# A nanobody against the copper chaperone PCu(A)C

This site on PCu(A)C from Arenimonas posed a mixed chemical problem. Its strands carried leucine, valine and phenylalanine side chains close to exposed arginines, so a binder had to cover a greasy surface while accommodating positive charge. All structures and outcomes here were computed, each effect coming from a comparison of predicted interfaces, and none was measured.

Target sequence, possibly one domain of the protein: MLAGYALLRNRCATPQSVRSVASQDFAATTMHETLVENGVSRMREVAAVTIPAGGIATFQPGGRHLMLMRPKRALHTGDRVVLRFKLVDGREVRADFVIREQAPK

Starting nanobody: QVQLVESGGGLVQAGGSLRLSCAASGFTSSNAIVGWYRQAPGKEREFVAAIDLSDGSTYYADSVKGRFTISRDNAKNTVYLQMNSLKPEDTAVYYCAVFTFGPFGLILGGPYWGQGTQVTVSS

Modelled complex:
């Protein structure tokens, strides 16, 4: 399954780190980043994403992104998927995502 | 239903300026983030700028810092992207995106996308 767009906002005065993402609708969910080494793009799984104090972290294809793999059920446009982000300090934050068809040109 | 309408795109010479608008409807929460993304032909859609509607905090991609300014008009549910010192590499379709917070305010649903507005910067 494919990467999605997400934005995490840290309104706290200290950095916050996300160490994992999970969903009951996918067998595997990982965070990745794209690196450019000697002009070559690579994807690498990351163990944690740190959001600076008062800052944001963005997820998008071609950059840092979420990989949602092996859906456990059929997914169609309009279906809702719950993602759970676990912070390094143990807190878990839930978000609802809606499956969307990519707009044709 | 959330709807986003971008406007203000066009053709401009390098060094010029444009102001994009994103008119948002279908949501009433001030607890949202509005972002601008852009997509050049053959490339992935990339982050440009964002504003947190709750406190006015702004964020920019490194490639546009100092040249682009995101702002909002609270009375009109409109977010603007002022683009100055435009370069040919800024040529892209610009999309407005809205990320809404869930009940606990930490993680964002969406994004909801507009249809895009073309910006073309000639050398």
């Amino acid at each position: 399954m494919l990467a999605g767009y997400a934005l995490l906002r840290n309104r706290c005065a200290t950095p916050q780190s996300v160490r994992s993402v999970a969903s009951q609708d996918f067998a595997a969910t990982t965070m990745h980043e794209t690196l450019v080494e000697n002009g070559v793009s690579r994807m690498r799984e990351v163990a944690a994403v740190t959001i600076p104090a008062g800052g944001i972290a963005t997820f998008q294809p071609g950059g840092r992104h979420l990989m949602l793999m092996r859906p456990k059920r059929a997914l169609h446009t309009g279906d809702r998927v719950v993602l759970r982000f676990k912070l390094v300090d143990g807190r878990e934050v839930r978000a609802d995502f809606v499956i969307r068809e990519q707009a044709p040109k | 239903q959330v709807q986003l309408v971008e406007s203000g795109g066009g053709l401009v010479q390098a060094g010029g300026s444009l102001r994009l608008s994103c008119a948002a409807s279908g949501f009433t929460s001030s607890n949202a983030i509005v972002g601008w993304y852009r997509q050049a032909p053959g490339k992935e859609r990339e982050f440009v700028a964002a504003i947190d509607l709750s406190d006015g905090s702004t964020y920019y991609a490194d490639s546009v810092k100092g040249r682009f300014t995101i702002s909002r008009d609270n009375a009109k549910n409109t977010v603007y992207l002022q683009m100055n010192s435009l370069k040919p590499e800024d040529t892209a379709v610009y999309y407005c995106a809205v990320f809404t917070f869930g009940p606990f305010g930490l993680i964002l649903g969406g994004p909801y996308w507009g249809q895009g507005t073309q910006v073309t910067v000639s050398s």

Residues are numbered sequentially along each chain, without an antibody numbering scheme. At the start, the binder's CDR1 and CDR2 faced target Arg9 and Arg11, while CDR3 lay over hydrophobic residues. Each trial mutated the working design, the best found up to that point.

## The CDR3 core and its CDR1 and CDR2 rim

In trial 1, Phe99Tyr with Leu108Phe was a large step backward in predicted binding. In CDR3, Phe99 had rested on target Ala6 and Leu7, and Leu108 on Leu7. Both mutations added bulk, but the variant could not be placed reliably, leaving the cause unclear.

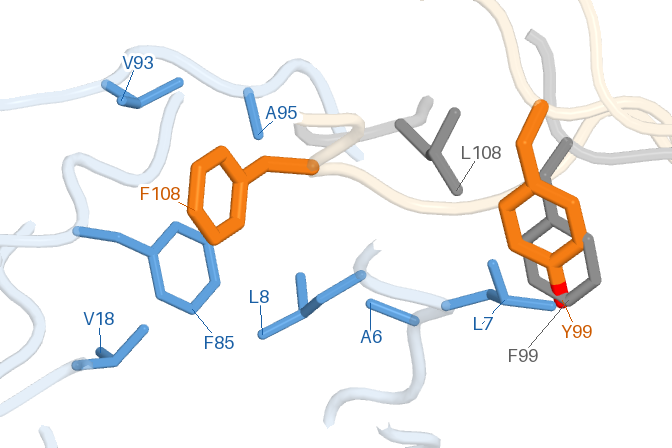
Leu108Phe and Phe99Tyr near target Ala6, Leu7, Leu8 and Phe85, with old side chains gray, new ones orange and target residues blue. The close-ups each come from a single predicted structure, whose polar contacts are dashed; a bond that most other predictions lack is treated as absent in the text.

The predicted outcome of trial 2, Tyr59Gly with Phe99Tyr, was a heavy loss. Tyr59 in CDR2 had lain against target Arg9, Gly55 and Ile56, hydrogen-bonding to Arg9 and the Gly54 backbone. Glycine had neither ring nor hydroxyl to offer, a plausible cost, though no dependable pose emerged to confirm it.

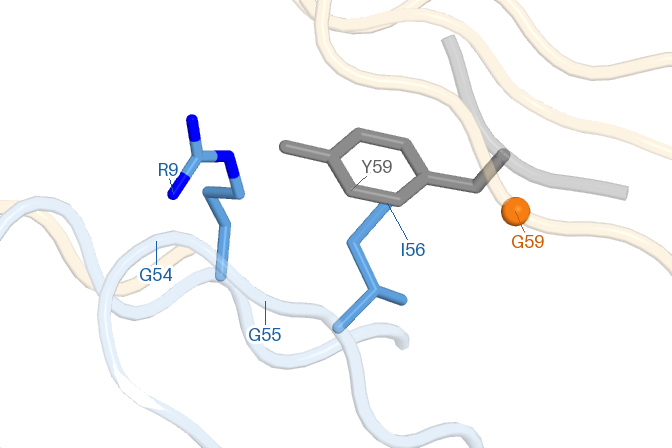
Tyr59Gly beside target Arg9, Gly54, Gly55 and Ile56.

In models of the complex, the Asp52Lys and Ile107Lys variant of trial 3 bound far less favorably. Asp52 in CDR2 had formed salt bridges with target Arg9 and Arg11, while Ile107 in CDR3 had nestled among target Leu8, Phe85, Val93 and Ala95. The pose was uncertain, but lysine probably suited neither cationic nor greasy neighbors.

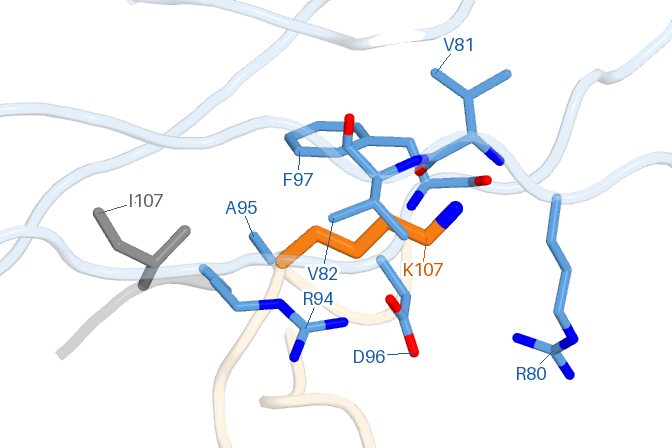
Ile107Lys, laid onto the earlier pose, near target Arg94, Ala95 and Phe97.

Once trial 4 introduced Ile33Leu and Phe99Tyr, expected affinity was lower. Ile33 in CDR1 had touched target Leu7 and Arg9. Leucine kept the hydrophobicity but moved the branch point, and without a trustworthy pose neither mutation could be blamed.

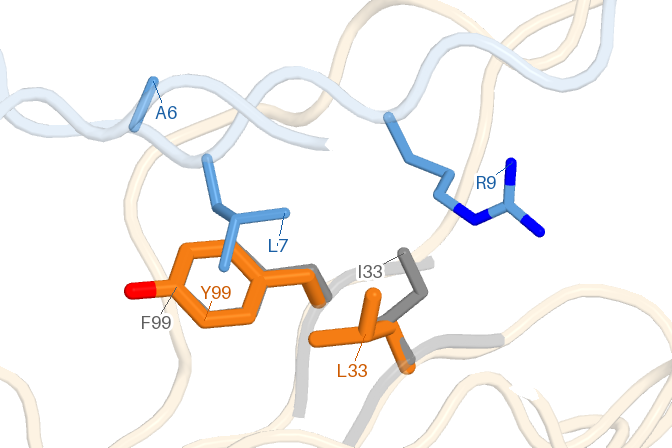
Ile33Leu and Phe99Tyr beside target Ala6, Leu7 and Arg9.

Trial 5 combined Asp52Asn and Ser57Lys, which sharply lowered predicted affinity. Asparagine removed the charge that had paired with the target's arginines, and lysine replaced a CDR2 serine hydrogen-bonded to Arg9. Poorer charge matching was a likely cause, although the placement was unresolved.

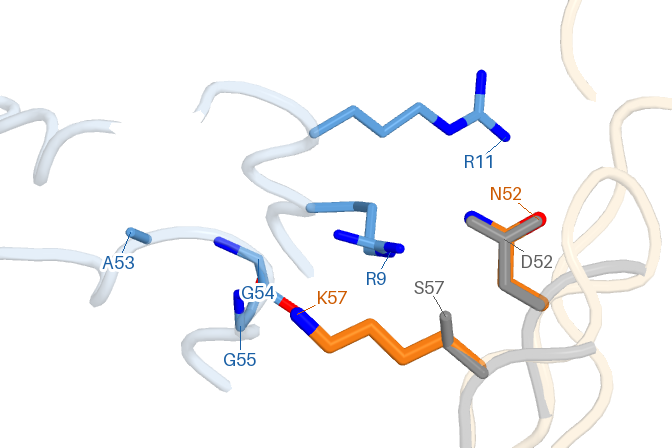
Asp52Asn and Ser57Lys, laid onto the earlier pose, near target Arg9 and Arg11.

For modelled binding, Tyr59Asn with Leu106Val in trial 6 was a major setback, again without a credible pose. Asparagine could form hydrogen bonds but lacked the ring that had covered target Gly55 and Ile56. Valine shortened a CDR3 side chain that had reached target Val93. The starting sequence remained the working design.

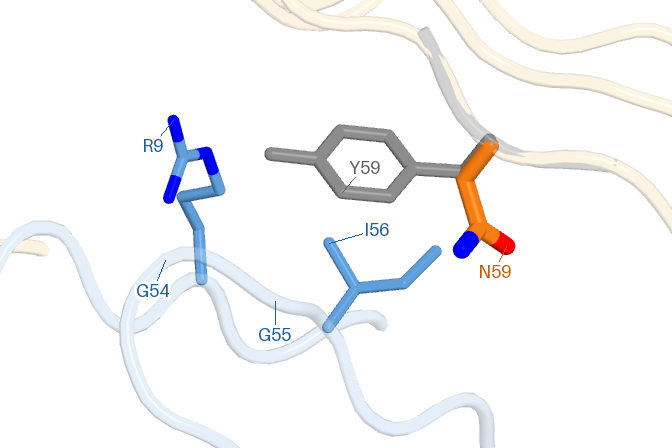
Tyr59Asn, laid onto the earlier pose, beside target Arg9, Gly55 and Ile56.

## The CDR3 loop along the target's strands

The computed result of trial 7, Pro103Ser with Leu108Phe, was an improvement, and both were carried forward. Pro103 had made no lasting contact, and serine only grazed target Val93. Where Leu108 had touched target Leu7, phenylalanine reached Leu8, Val18, Ile51, Phe85, Leu87 and Val93. Binder Gly105 gained a backbone hydrogen bond with target Arg11, while Phe101 left the arginines. Since Leu108Phe had also appeared in trial 1, its companion mattered, and removing proline may have let the loop rearrange.

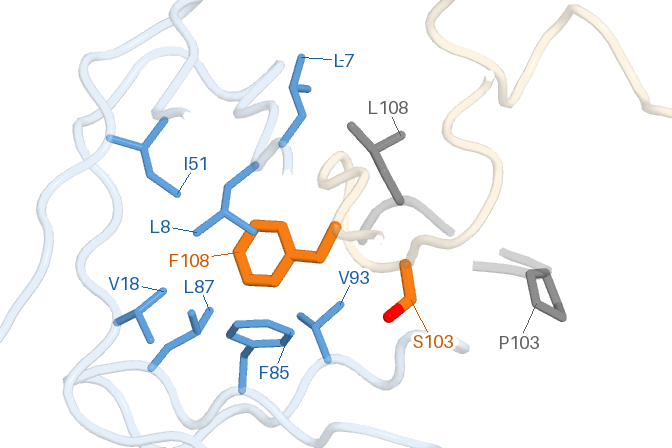
Leu108Phe and Pro103Ser with target Leu7, Leu8, Phe85, Leu87 and Val93.

The Phe104Asn and Leu106Met variant of trial 8 bound more favorably in the models and became the working design. Position 104 moved from target Arg91 to Val93. Leu106 had by then lain against target Asn10 and Gln16, whereas methionine touched Gln16, Leu87 and Val93 and paired its backbone with that of Arg9. Its flexible chain may have helped seat the loop, but neither mutation was tested alone.

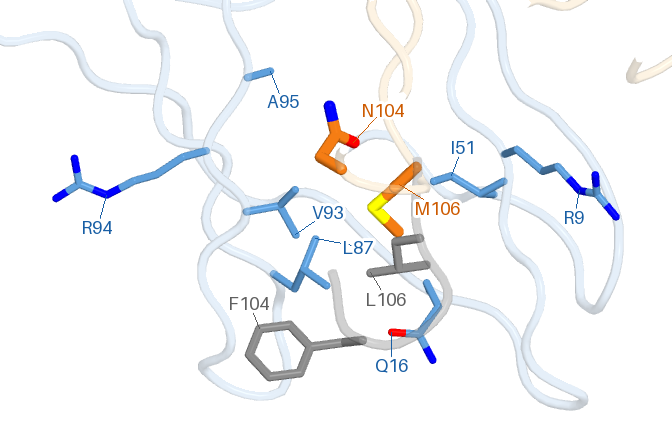
Leu106Met and Phe104Asn with target Arg9, Gln16, Leu87 and Val93.

With Phe99Pro and Phe108Tyr in the sequence in trial 9, predicted affinity fell steeply. Phe99 had covered target Ala6 and Leu7, and Phe108 now shared a backbone hydrogen bond with Leu7. Proline might have distorted the base of CDR3, or the new hydroxyl fitted poorly, but the pose was too uncertain to tell.

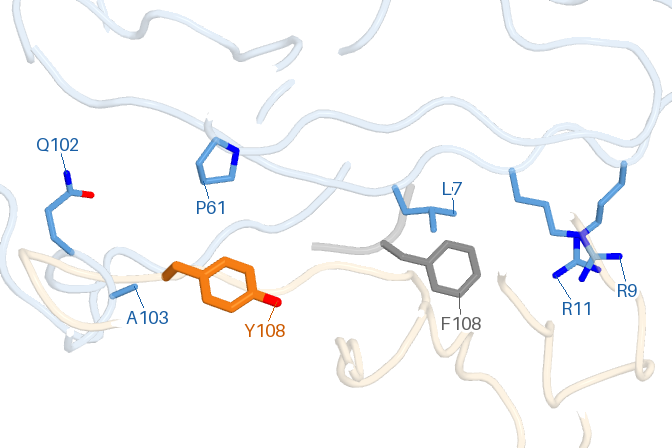
Phe108Tyr, laid onto the earlier pose, near target Leu7, Arg9 and Arg11.

## Around target Leu7, Arg9 and Arg11

Trial 10 paired Asp52Arg with Phe99Tyr, and expected affinity was greatly reduced. No reliable complex was obtained. Arginine replaced the binder's salt-bridge partner for target Arg9 and Arg11 with a like charge. Every variant lacking Asp52 had fared badly, suggesting a need for its acid, though each carried another mutation.

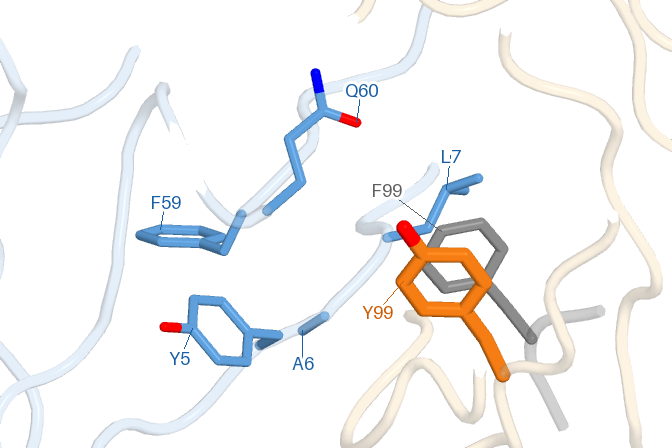
Phe99Tyr near target Tyr5, Ala6 and Leu7.

In terms of predicted binding, Ser54Val with Phe99Leu in trial 11 was a step backward. Valine in CDR2 leaned on target Arg11, where serine had only brushed the arginines. Leu99 kept target Leu7 but lost Ala6, and binder Ile33 slipped off Leu7. Thinner coverage of that leucine may have contributed.

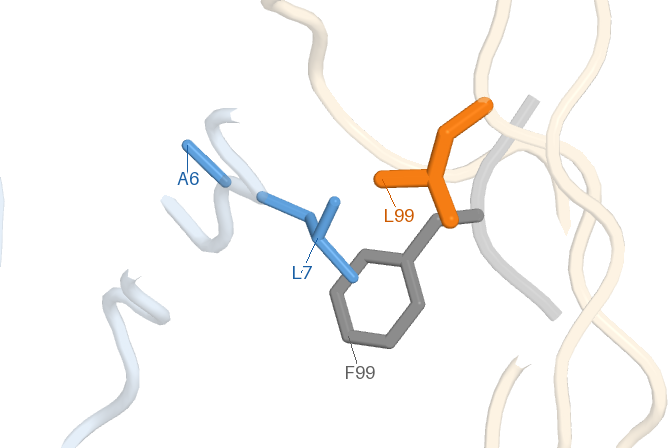
Phe99Leu beside target Ala6 and Leu7.

The outcome of trial 12, Phe99Tyr with Gly105Asp, was a gain in predicted binding, and both joined the working design. Tyr99 retained target Leu7 but not Ala6. Gly105 had offered only a backbone hydrogen bond to target Arg11, whereas aspartate formed salt bridges with Arg9 and Arg11 and a backbone hydrogen bond to Arg9. Binder Gly110 paired with the backbone of target Tyr5 and Ala6, and Asn104 bonded to that of Arg94. Binder Asp55, Ser57 and Tyr59 gave up their polar links to Arg9.

The new charge pairing was an attractive explanation, though not isolated. Tyrosine at 99, previously seen only in weaker designs, was evidently acceptable here.

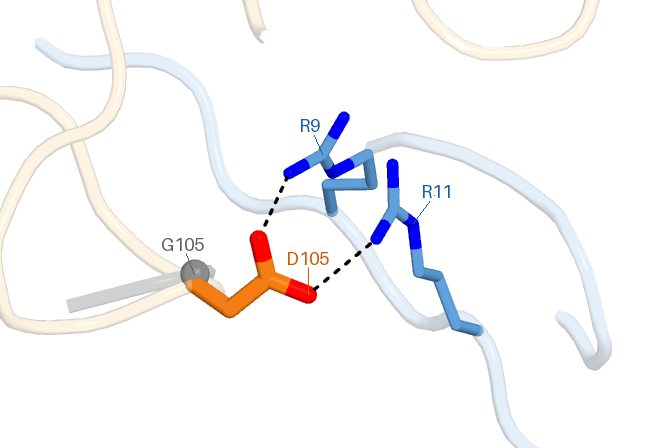
Gly105Asp with target Arg9 and Arg11.

## The CDR3 backbone and the hydrophobic patch

In trial 13, the modelled Asn104Trp and Gly110Ile variant bound much less favorably. Tryptophan found no stable partner, surrendering asparagine's hold on target Val93 and Arg94. Ile110 touched target Phe97 in place of glycine's backbone pairing with Tyr5 and Ala6, and binder Asp105 lost its salt bridges. The added bulk probably pushed the loop out of register.

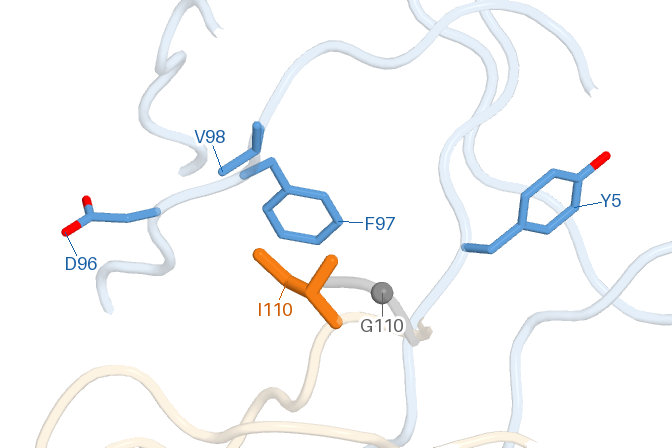
Gly110Ile near target Tyr5, Asp96 and Phe97.

Once trial 14 restored earlier residues through Asn104Phe and Met106Leu, computed affinity was far lower. Leucine kept the backbone bond to target Arg9 and contact with Leu87, but phenylalanine merely skimmed Arg11 and lost the bond to Arg94. Binder Asp105 also parted from its salt bridge with Arg11. Together with trials 8 and 13, this suggested that position 104 preferred a small polar residue to an aromatic one.

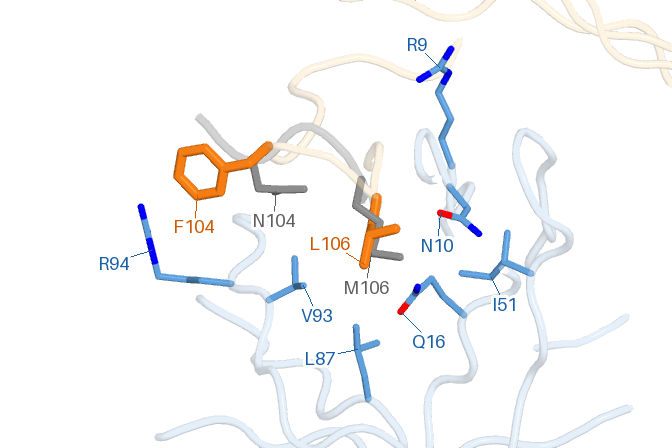
Met106Leu and Asn104Phe with target Arg9, Gln16, Leu87, Val93 and Arg94.

Trial 15 brought Ile107Leu and Pro111Tyr, which lowered predicted affinity severely. Ile107 had filled the patch around target Leu8 and Phe85, and the Pro111 backbone had hydrogen-bonded to target Arg100. Altered branching or lost rigidity might have mattered, but there was no convincing pose to examine.

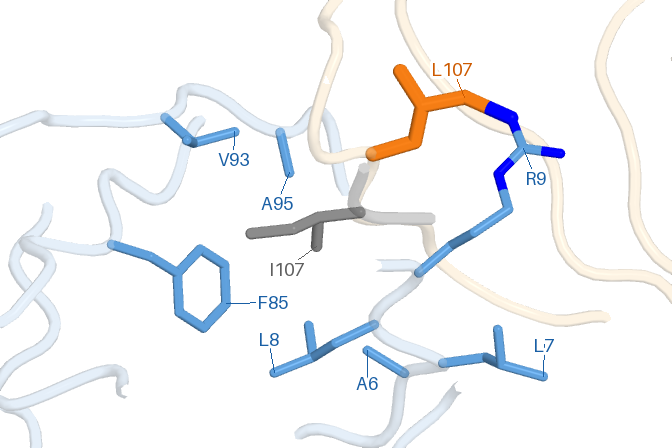
Ile107Leu among target Leu8, Phe85, Val93 and Ala95.

For expected binding, Asn31Asp with Ile107Leu in trial 16 was a large step down. Asn31 in CDR1 had hydrogen-bonded to target Arg9 and Arg11, yet aspartate held neither, despite its complementary charge. Leu107 stayed in the patch but exchanged target Val93 for Ala6 and Phe97, and binder Gly110 lost its backbone pairing. An acid near arginines thus did not guarantee a salt bridge.

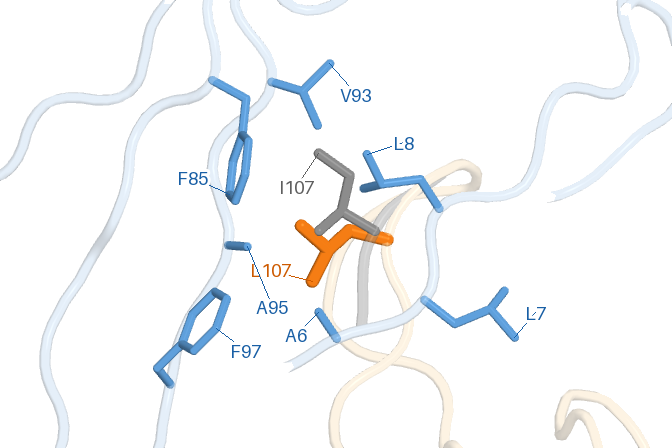
Ile107Leu with target Ala6, Leu8, Phe85, Val93 and Phe97.

The predicted outcome of trial 17, the reversions Asp105Gly and Phe108Leu, was a substantial loss. Glycine gave up the salt bridges and scarcely reached target Arg9. Leu108 lost the backbone bond to target Leu7 and only brushed Asp96. The binder shifted and Gly110 came unpaired, suggesting that one or both replaced residues had held the loop in place.

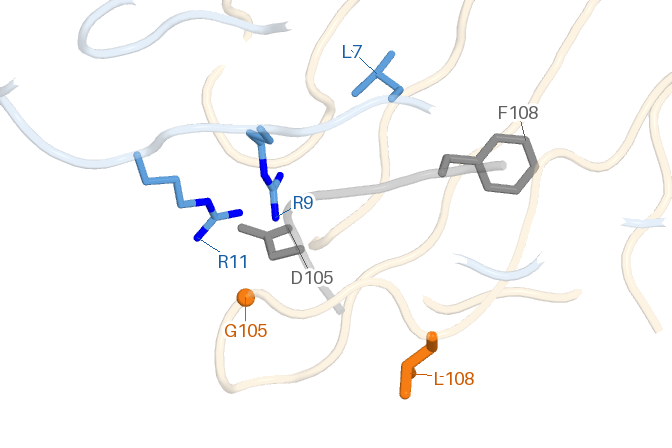
Asp105Gly and Phe108Leu near target Leu7, Arg9 and Arg11.

## What the target asked of a binder

The best design came from trial 12 and carried Phe99Tyr, Pro103Ser, Phe104Asn, Gly105Asp, Leu106Met and Leu108Phe. It was predicted to bind far better than the start, through a confidently modelled interface.

Final nanobody: QVQLVESGGGLVQAGGSLRLSCAASGFTSSNAIVGWYRQAPGKEREFVAAIDLSDGSTYYADSVKGRFTISRDNAKNTVYLQMNSLKPEDTAVYYCAVYTFGSNDMIFGGPYWGQGTQVTVSS

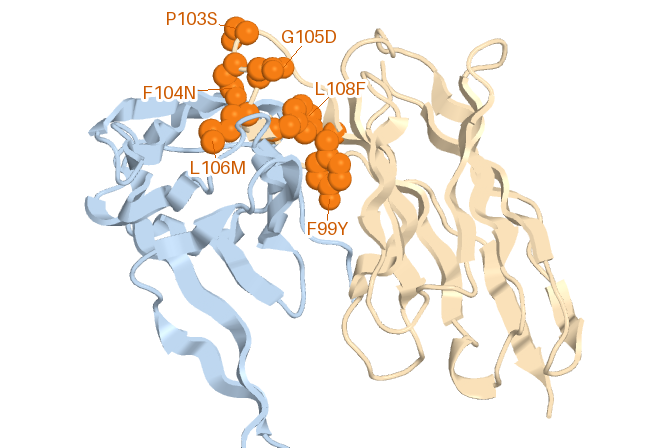
The whole final complex, with the target pale blue, the binder pale orange and side chains that differ from the start as orange spheres.

The predictions favored a CDR3 whose backbone paired with target Tyr5, Ala6, Leu7 and Arg9 through binder positions 110, 108 and 106. Its preferred side chains were isoleucine at 107 against target Leu8, Phe85, Val93 and Ala95, methionine at 106 against Leu87, phenylalanine at 108, and an aromatic residue at 99 over Leu7. Around target Arg9 and Arg11, they favored aspartates at binder positions 52 and 105 and asparagine at 31. Asparagine at 104 suited the target's Arg94 backbone, and tyrosine at 59 covered its Gly55 and Ile56.

They disfavored positive charge facing the arginines or the hydrophobic patch, bulk at binder positions 104 and 110, loss of the ring at 59, and even leucine at 107. Because every trial combined mutations, these preferences remained inferences from pairs.